Client: What is the target, and where does the binder sit on it?

Consultant: It is a DUF4945 domain-containing protein from Bacteroidales, possibly just one domain of it. Our nanobody sits on a stretch of strand, loop and strand, plus neighbouring loop residues. All structures and binding outcomes here are computed estimates, and none has been measured.

Client: Here are the sequences, numbered sequentially along each chain, with no antibody numbering scheme.

Target: MKRILYFFSVMLCILAVTGCQDRDIIDFKDGVSLPPVTDLKSSLTPDNDAVLEWKLPSAIPEEIQRPLSVYVQVYKGAVLEHQISLECEPTSWEYTLKEPESKYRIVVKVQGMLKEKPYGQSDEIYSLGQTVSIN

Starting nanobody: QVKLQQSGGGLVQPGGSLRLSCAASESISRANTMGWYRQAPGNQRELVATISSGGGTYYADSVKGRFTISRDNAKNTVYLQMNNLEPGDTAVYYCNLIDYRIPYGPRNYWGQGTQVTVSS

Folding the sequences together gives this model.
């Protein structure tokens, strides 16, 4: 049990380090791409909640199913601390900062499902990430 | 725990209108999406419309132009205005809330359901 826990911890650390390489390249599948969120903004509550708000694209390729999801990645310094897919056309999210004075970078991507799975690829497609910084 | 209390619904003739309401037991002004689903007998529950706490909306193709979703944060209530109703709109309608204010993933809450019947 301890060896398995250490192995998973090492893998998580490796993934967290590689997770610092935010991919600003638009995801193309069969010539289809997703527009990013617009009007991305953040604020802090008195309770140290980061409040994120954005707009979803109104026009998307017909090959992509609605409702859309949003994929959020939270970096504390160089470390990917949290990631989540938010379903059903979300336009906001709140995250409690564990270390409120640390530097955070939060990346927000539109996540879609292709109606037809492309040959040799997954049916998931992501937009370019939009980023806000806190501190 | 958020509780969702639905009201409205009933029997209406084709071409008629109904307004559904869904009142939440807690504030809905913070990071959420509320929506309406429907389920006809023998069918899976299907998404009808959503409205996020930021005001963005989505509609299923089958209801676009006929249904309007809105929210009143002061009353913690979401509404579905249904116009030009067709027999195919007959279903139990369920209110849904997805709460995105979490460190541990979103949570779904469901209303009790409201019957809508469109028949001549």
């Amino acid at each position: 049990m301890k060896r398995i826990l250490y192995f998973f911890s090492v893998m998580l650390c490796i993934l967290a380090v590689t997770g610092c390489q935010d991919r600003d390249i638009i995801d193309f599948k069969d010539g289809v791409s997703l527009p990013p969120v617009t009007d991305l903004k953040s604020s802090l509550t008195p309770d140290n909640d980061a409040v994120l708000e954005w707009k979803l694209p109104s026009a998307i390729p017909e090959e992509i199913q609605r409702p859309l999801s949003v994929y959020v990645q939270v970096y504390k310094g160089a470390v990917l601390e949290h990631q989540i897919s938010l379903e059903c056309e979300p336009t906001s999210w709140e995250y409690t900062l564990k270390e409120p004075e640390s530097k955070y970078r939060i990346v927000v991507k539109v996540q879609g499902m292709l109606k037809e799975k492309p040959y040799g690829q997954s049916d998931e497609i992501y937009s370019l990430g939009q980023t806000v910084s806190i501190n | 725990q958020v509780k969702l209390q639905q009201s409205g619904g009933g029997l209406v003739q084709p071409g008629g209108s109904l307004r559904l309401s869904c009142a939440a037991s807690e504030s809905i002004s913070r990071a959420n999406t509320m929506g309406w689903y429907r389920q006809a007998p023998g069918n899976q529950r299907e998404l009808v419309a959503t409205i996020s706490s930021g005001g963005g909306t989505y509609y299923a193709d089958s209801v676009k132009g006929r249904f309007t979703i809105s929210r009143d944060n002061a009353k913690n209530t979401v509404y579905l205005q249904m116009n030009n109703l067709e027999p195919g709109d007959t279903a139990v309608y369920y209110c849904n809330l997805i709460d995105y204010r979490i460190p541990y993933g979103p949570r779904n809450y469901w209303g009790q359901g409201t019957q809508v019947t469109v028949s001549s």

Each trial is compared with the running best, initially this nanobody. If it carries T33V in CDR1, does predicted binding get stronger?

Consultant: Yes, it gets stronger, and T33V is carried forward. Threonine only grazes target C88, E89 and P90, whereas valine rests against P90. Replacing a hydroxyl with a methyl probably suits that nonpolar ring. Elsewhere, binder T50 gains a hydrogen bond to the target's C88 backbone and binder I102 a backbone bond with target T96, while binder Y100 loses contact with P90.

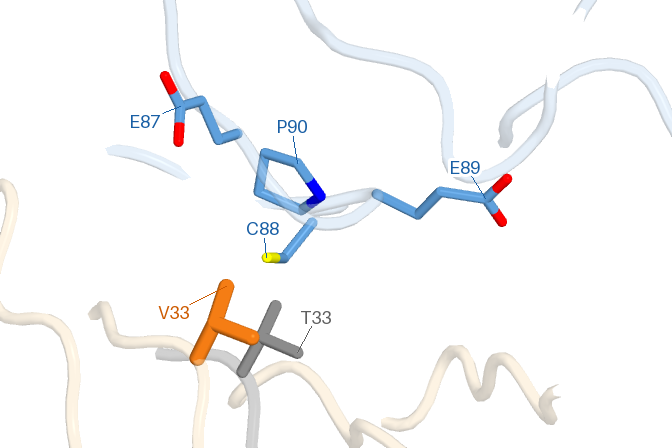
T33V beside target E87, C88, E89 and P90, with the old side chain gray, the new one orange and target residues blue. These views use one predicted model apiece and draw its polar contacts as dashes; some don't hold up in repeat predictions, and the text doesn't count them.

Client: Suppose we swap in S52G in CDR2. Is that a predicted upgrade?

Consultant: No, a large predicted downgrade. Serine lies against target P90 and hydrogen-bonds to T91, while the glycine variant has no reliable placement on the target. Removing the side chain likely costs a polar anchor and may loosen CDR2.

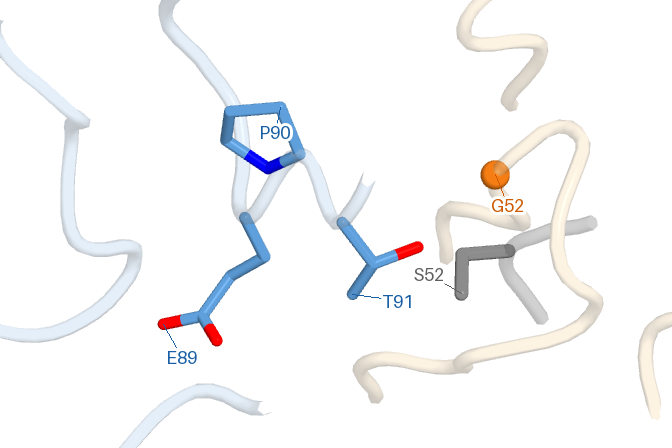
S52G near target E89, P90 and T91.

Client: Say whether T50V/Y100W, in CDR2 and CDR3, raises predicted binding.

Consultant: It doesn't; it lowers it sharply. Binder T50 touches target C88 and bonds to its backbone. Binder Y100 contacts target L86 and E87, hydrogen-bonds to the E87 backbone and uses its own backbone to bond to W93. The variant's position is uncertain. Valine lacks the hydroxyl and tryptophan may be too bulky, but either could be responsible.

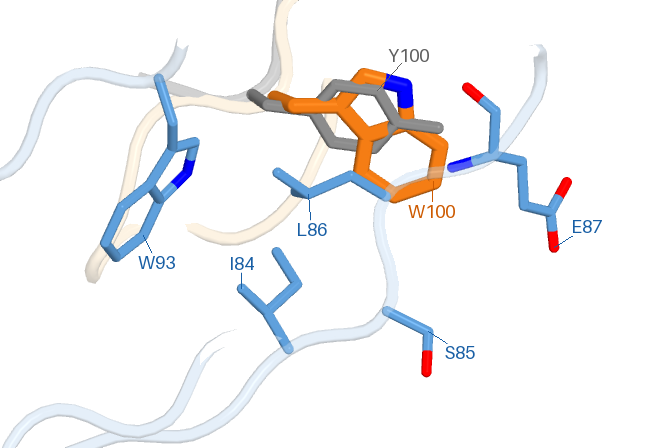
Y100W laid onto the earlier design's pose, near target L86, E87 and W93.

Client: True or false: with G54F/Y58R in CDR2, predicted binding is less tight than for the running best.

Consultant: True, much less tight. Binder G54 skims target T91 and S92, and binder Y58 lies against R66, P67 and E89. No dependable complex emerges for the variant. Phenylalanine might crowd the surface, or arginine might be repelled by target R66.

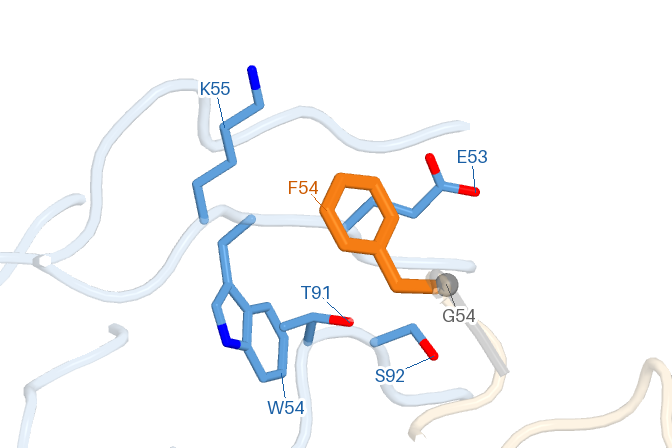
G54F laid onto the earlier design's pose, near target K55, T91 and S92.

Client: If the binder carries N32Y/I102P, in CDR1 and CDR3, is it expected to bind more strongly?

Consultant: No, it is expected to weaken instead. Binder position 32 has no consistent target contact either way. Binder I102 touches target H82, W93 and Y95, and its backbone bonds with E94 and T96. Proline keeps only the W93 and Y95 contacts. Its missing backbone NH could disrupt strand pairing, though N32Y may matter too.

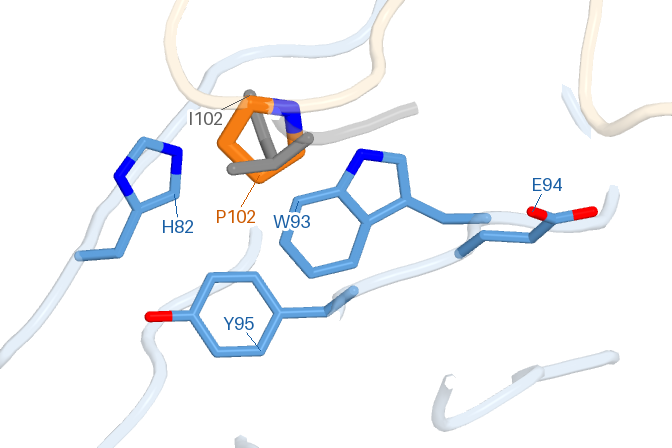
I102P near target H82, W93, E94 and Y95.

Client: Suppose we try V33L/S52V, in CDR1 and CDR2. Is that an upgrade in the predictions?

Consultant: No, a major predicted downgrade. Both original residues rest on target P90, and the serine also bonds to T91. The variant finds no convincing pose. Valine, like glycine, cannot make that side-chain bond, and leucine may overfill the space beside P90.

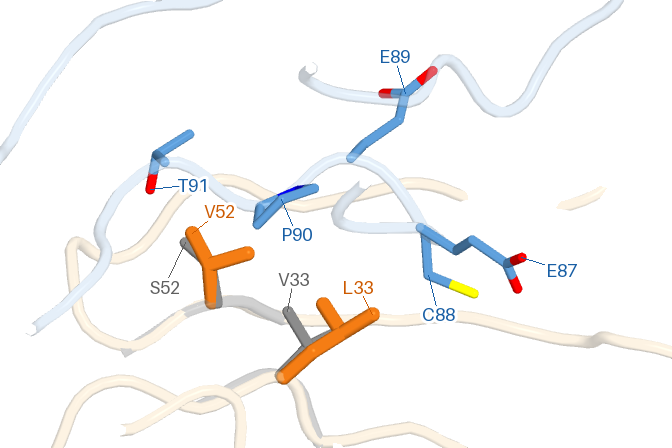
V33L/S52V laid onto the earlier design's pose, around target C88, P90 and T91.

Client: Say whether S52N/Y100F, in CDR2 and CDR3, raises computed binding.

Consultant: It does, and both mutations join the running best. Serine's bond to target T91 and contact with P90 give way to asparagine bonding to the E89 backbone and touching T91. Phenylalanine gives up tyrosine's contacts with target E87 but reaches P90, keeping the L86 contact and the backbone bond to W93.

Hydrogen bonds from binder A31, T50 and S53, to target E94, C88 and S92 respectively, also disappear. A better nonpolar fit and a new polar anchor may outweigh those losses, but neither mutation can be credited alone.

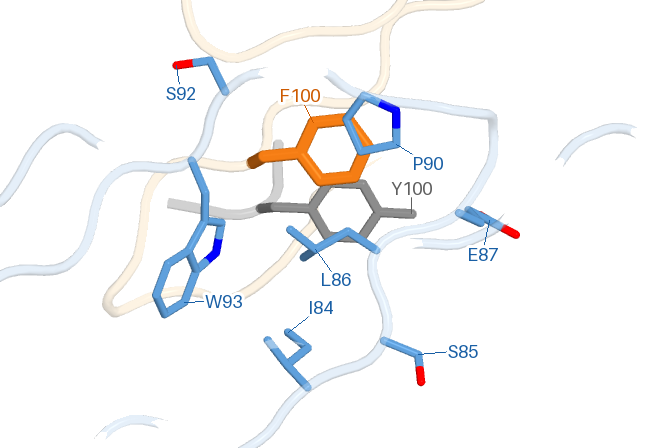
Y100F near target L86, E87, P90 and W93.

Client: True or false: S29T/I102G, in CDR1 and CDR3, is predicted to bind less tightly than the running best.

Consultant: False; it is predicted to bind far more tightly, and both are kept. Neither residue at binder position 29 touches the target consistently. Isoleucine contacts target W93 and Y95 and makes backbone bonds with E94 and T96, whereas glycine just brushes E94 and T96. The contacts don't explain the gain. Glycine might let CDR3 settle with less strain, or threonine might help shape CDR1.

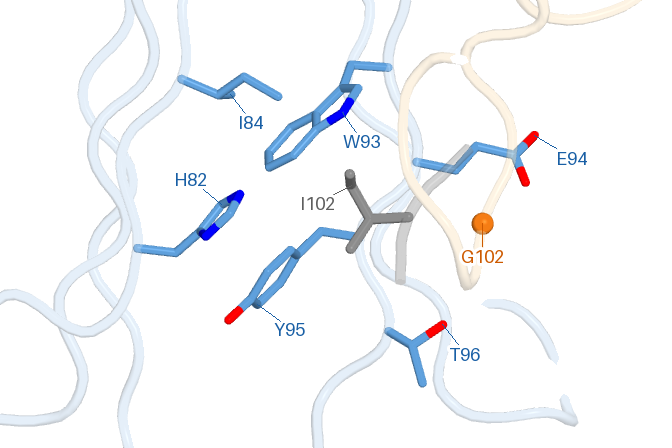
I102G near target W93, E94, Y95 and T96.

Client: With N52H/P106L, in CDR2 and CDR3, does modelled binding get stronger?

Consultant: No, it weakens greatly. Binder N52 bonds to the target's E89 backbone, and binder P106 covers target I84 and L86. The variant cannot be placed with confidence. Histidine may not fit where asparagine does, and leucine, although nonpolar, lacks proline's ability to stiffen the loop.

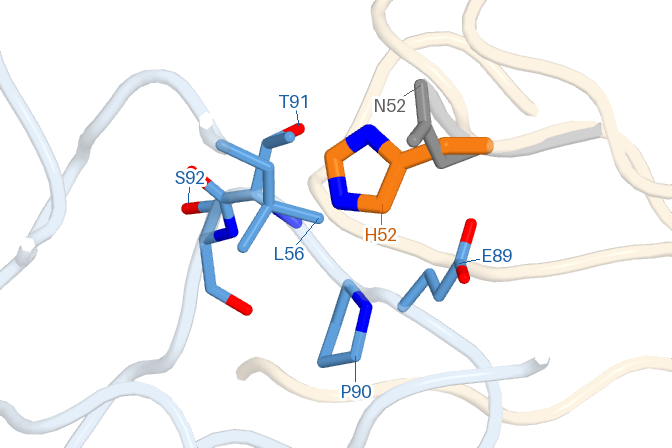
N52H laid onto the earlier design's pose, near target E89, P90 and T91.

Client: Suppose we put I98Y/F100K into CDR3. Is that an expected upgrade?

Consultant: No, a steep predicted downgrade. Binder I98 touches target C88, while binder F100 nestles against L86, P90 and W93 and pairs backbones with E94. The variant's binding geometry is unresolved. Lysine's charge probably suits that greasy patch poorly, and tyrosine may be too large beside C88.

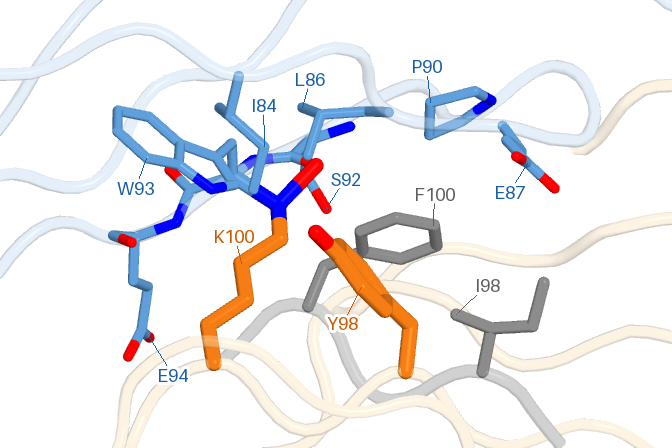
I98Y/F100K near target L86, P90, W93 and E94.

Client: Say whether Y58T in CDR2 raises predicted binding.

Consultant: It doesn't; it lowers it. Tyrosine lies against target R66 and P67 and hydrogen-bonds to the R66 backbone. Threonine touches P67 and E89 but lets go of R66, probably because it is too short.

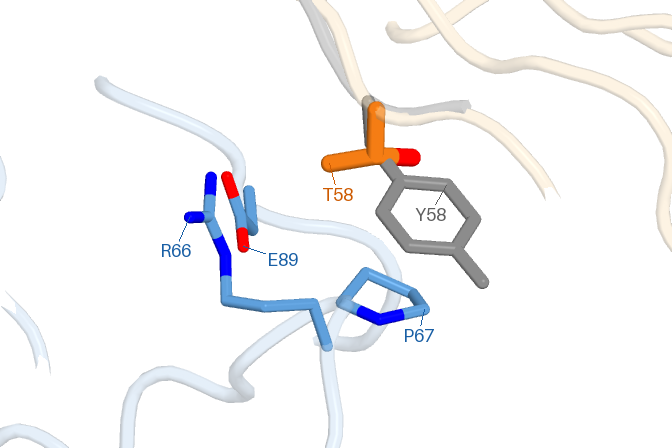
Y58T near target R66, P67 and E89.

Client: True or false: S53N/R101S, in CDR2 and CDR3, has weaker computed binding than the running best.

Consultant: True, far weaker. Binder S53 grazes target T91, and asparagine grazes T91 and S92. Binder position 101 touches target E94 as either arginine or serine, so the contacts explain little. Losing a positive charge beside that glutamate is one possibility, but S53N could contribute.

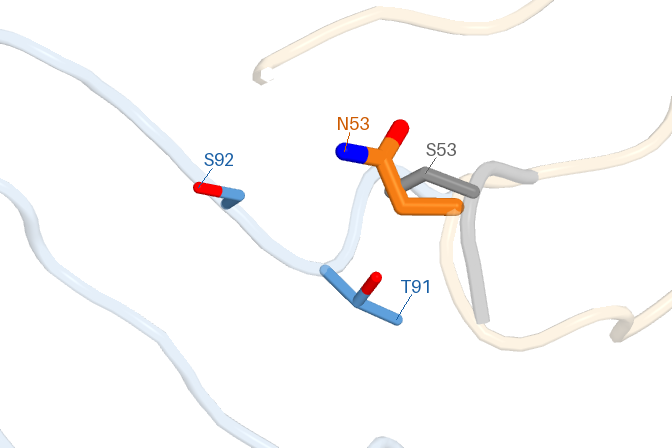
S53N near target T91 and S92.

Client: If CDR2 carries Y58H, does predicted binding get stronger?

Consultant: No, it weakens substantially. Histidine keeps tyrosine's contact with target R66 and P67 but loses the hydrogen bond to the R66 backbone. Binder T57 also loses its backbone bond to R66. Together with Y58T, this suggests that tyrosine's reach and hydroxyl matter, and that a ring alone is insufficient.

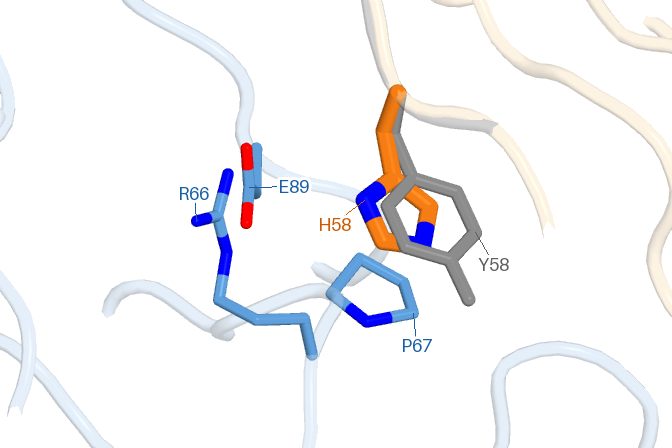
Y58H near target R66, P67 and E89, with the old binder laid onto the new pose.

Client: Suppose we swap in R30Q in CDR1. Is that a modelled upgrade?

Consultant: No, a large predicted downgrade. Arginine forms a salt bridge with target E94, while neutral glutamine makes no lasting target contact. As this is the only mutation, the charge pair looks important.

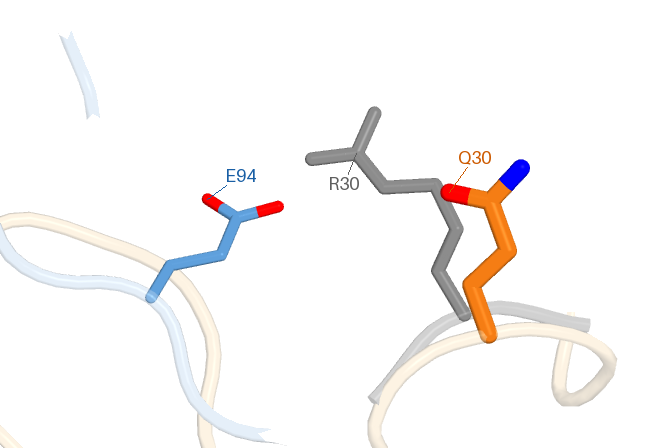
R30Q near target E94.

Client: Say whether G102R/P106A in CDR3 raises predicted binding.

Consultant: It doesn't; it lowers it. Arginine only brushes target W93 and E94, much as glycine brushes E94 and T96. Alanine hardly reaches target I84, whereas proline covers I84 and L86. Binder Y104 gains contact with target Y95 and hydrogen bonds with H82 and T96, but these apparently cannot offset the lost packing or a change in loop shape.

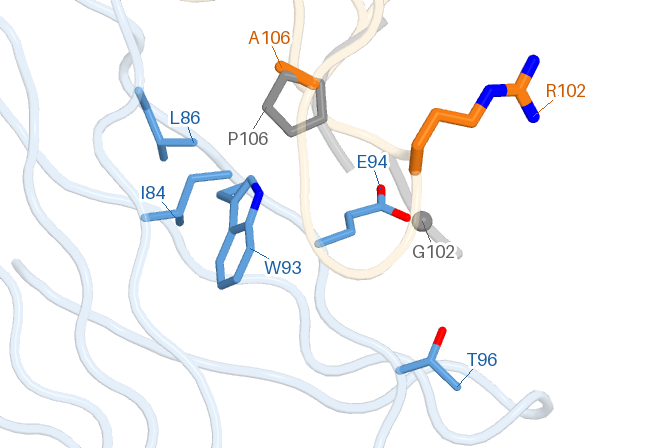
G102R/P106A near target I84, L86, W93, E94 and T96.

Client: Which design comes out best overall?

Consultant: The one carrying S29T/T33V/S52N/Y100F/I102G. It is predicted to bind far better than the start, with a confidently modelled interface.

Final nanobody: QVKLQQSGGGLVQPGGSLRLSCAASESITRANVMGWYRQAPGNQRELVATINSGGGTYYADSVKGRFTISRDNAKNTVYLQMNNLEPGDTAVYYCNLIDFRGPYGPRNYWGQGTQVTVSS

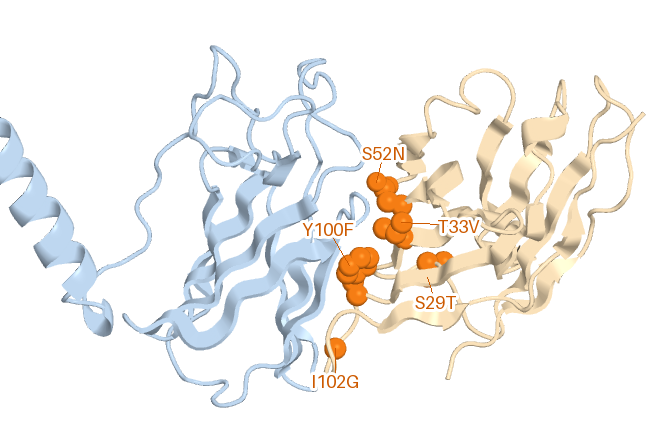
The whole final complex, with the target pale blue, the binder pale orange and side chains that differ from the start as orange spheres.

Client: So what does this target want from a binder?

Consultant: The predictions favor nonpolar side chains of the right size at the centre: binder V33 and I98 against target C88, V33 also against P90, F100 against L86, P90 and W93, and P106 over I84 and L86. Around them, they favor arginine at binder position 30 for target E94, tyrosine at 58 for R66 and P67, and a compact hydrogen-bonding residue at 52, with asparagine reaching the E89 backbone. Single mutations support the choices at 30, 33 and 58, and the need for a side chain at 52.

The predictions argue against neutralising binder R30, shortening Y58 or putting glycine at 52. More tentatively, since these come from paired mutations, they favor keeping R101 and a flexible G102, and avoiding extra bulk at 33, 54 and 98, tryptophan or lysine at 100, and replacement of P106.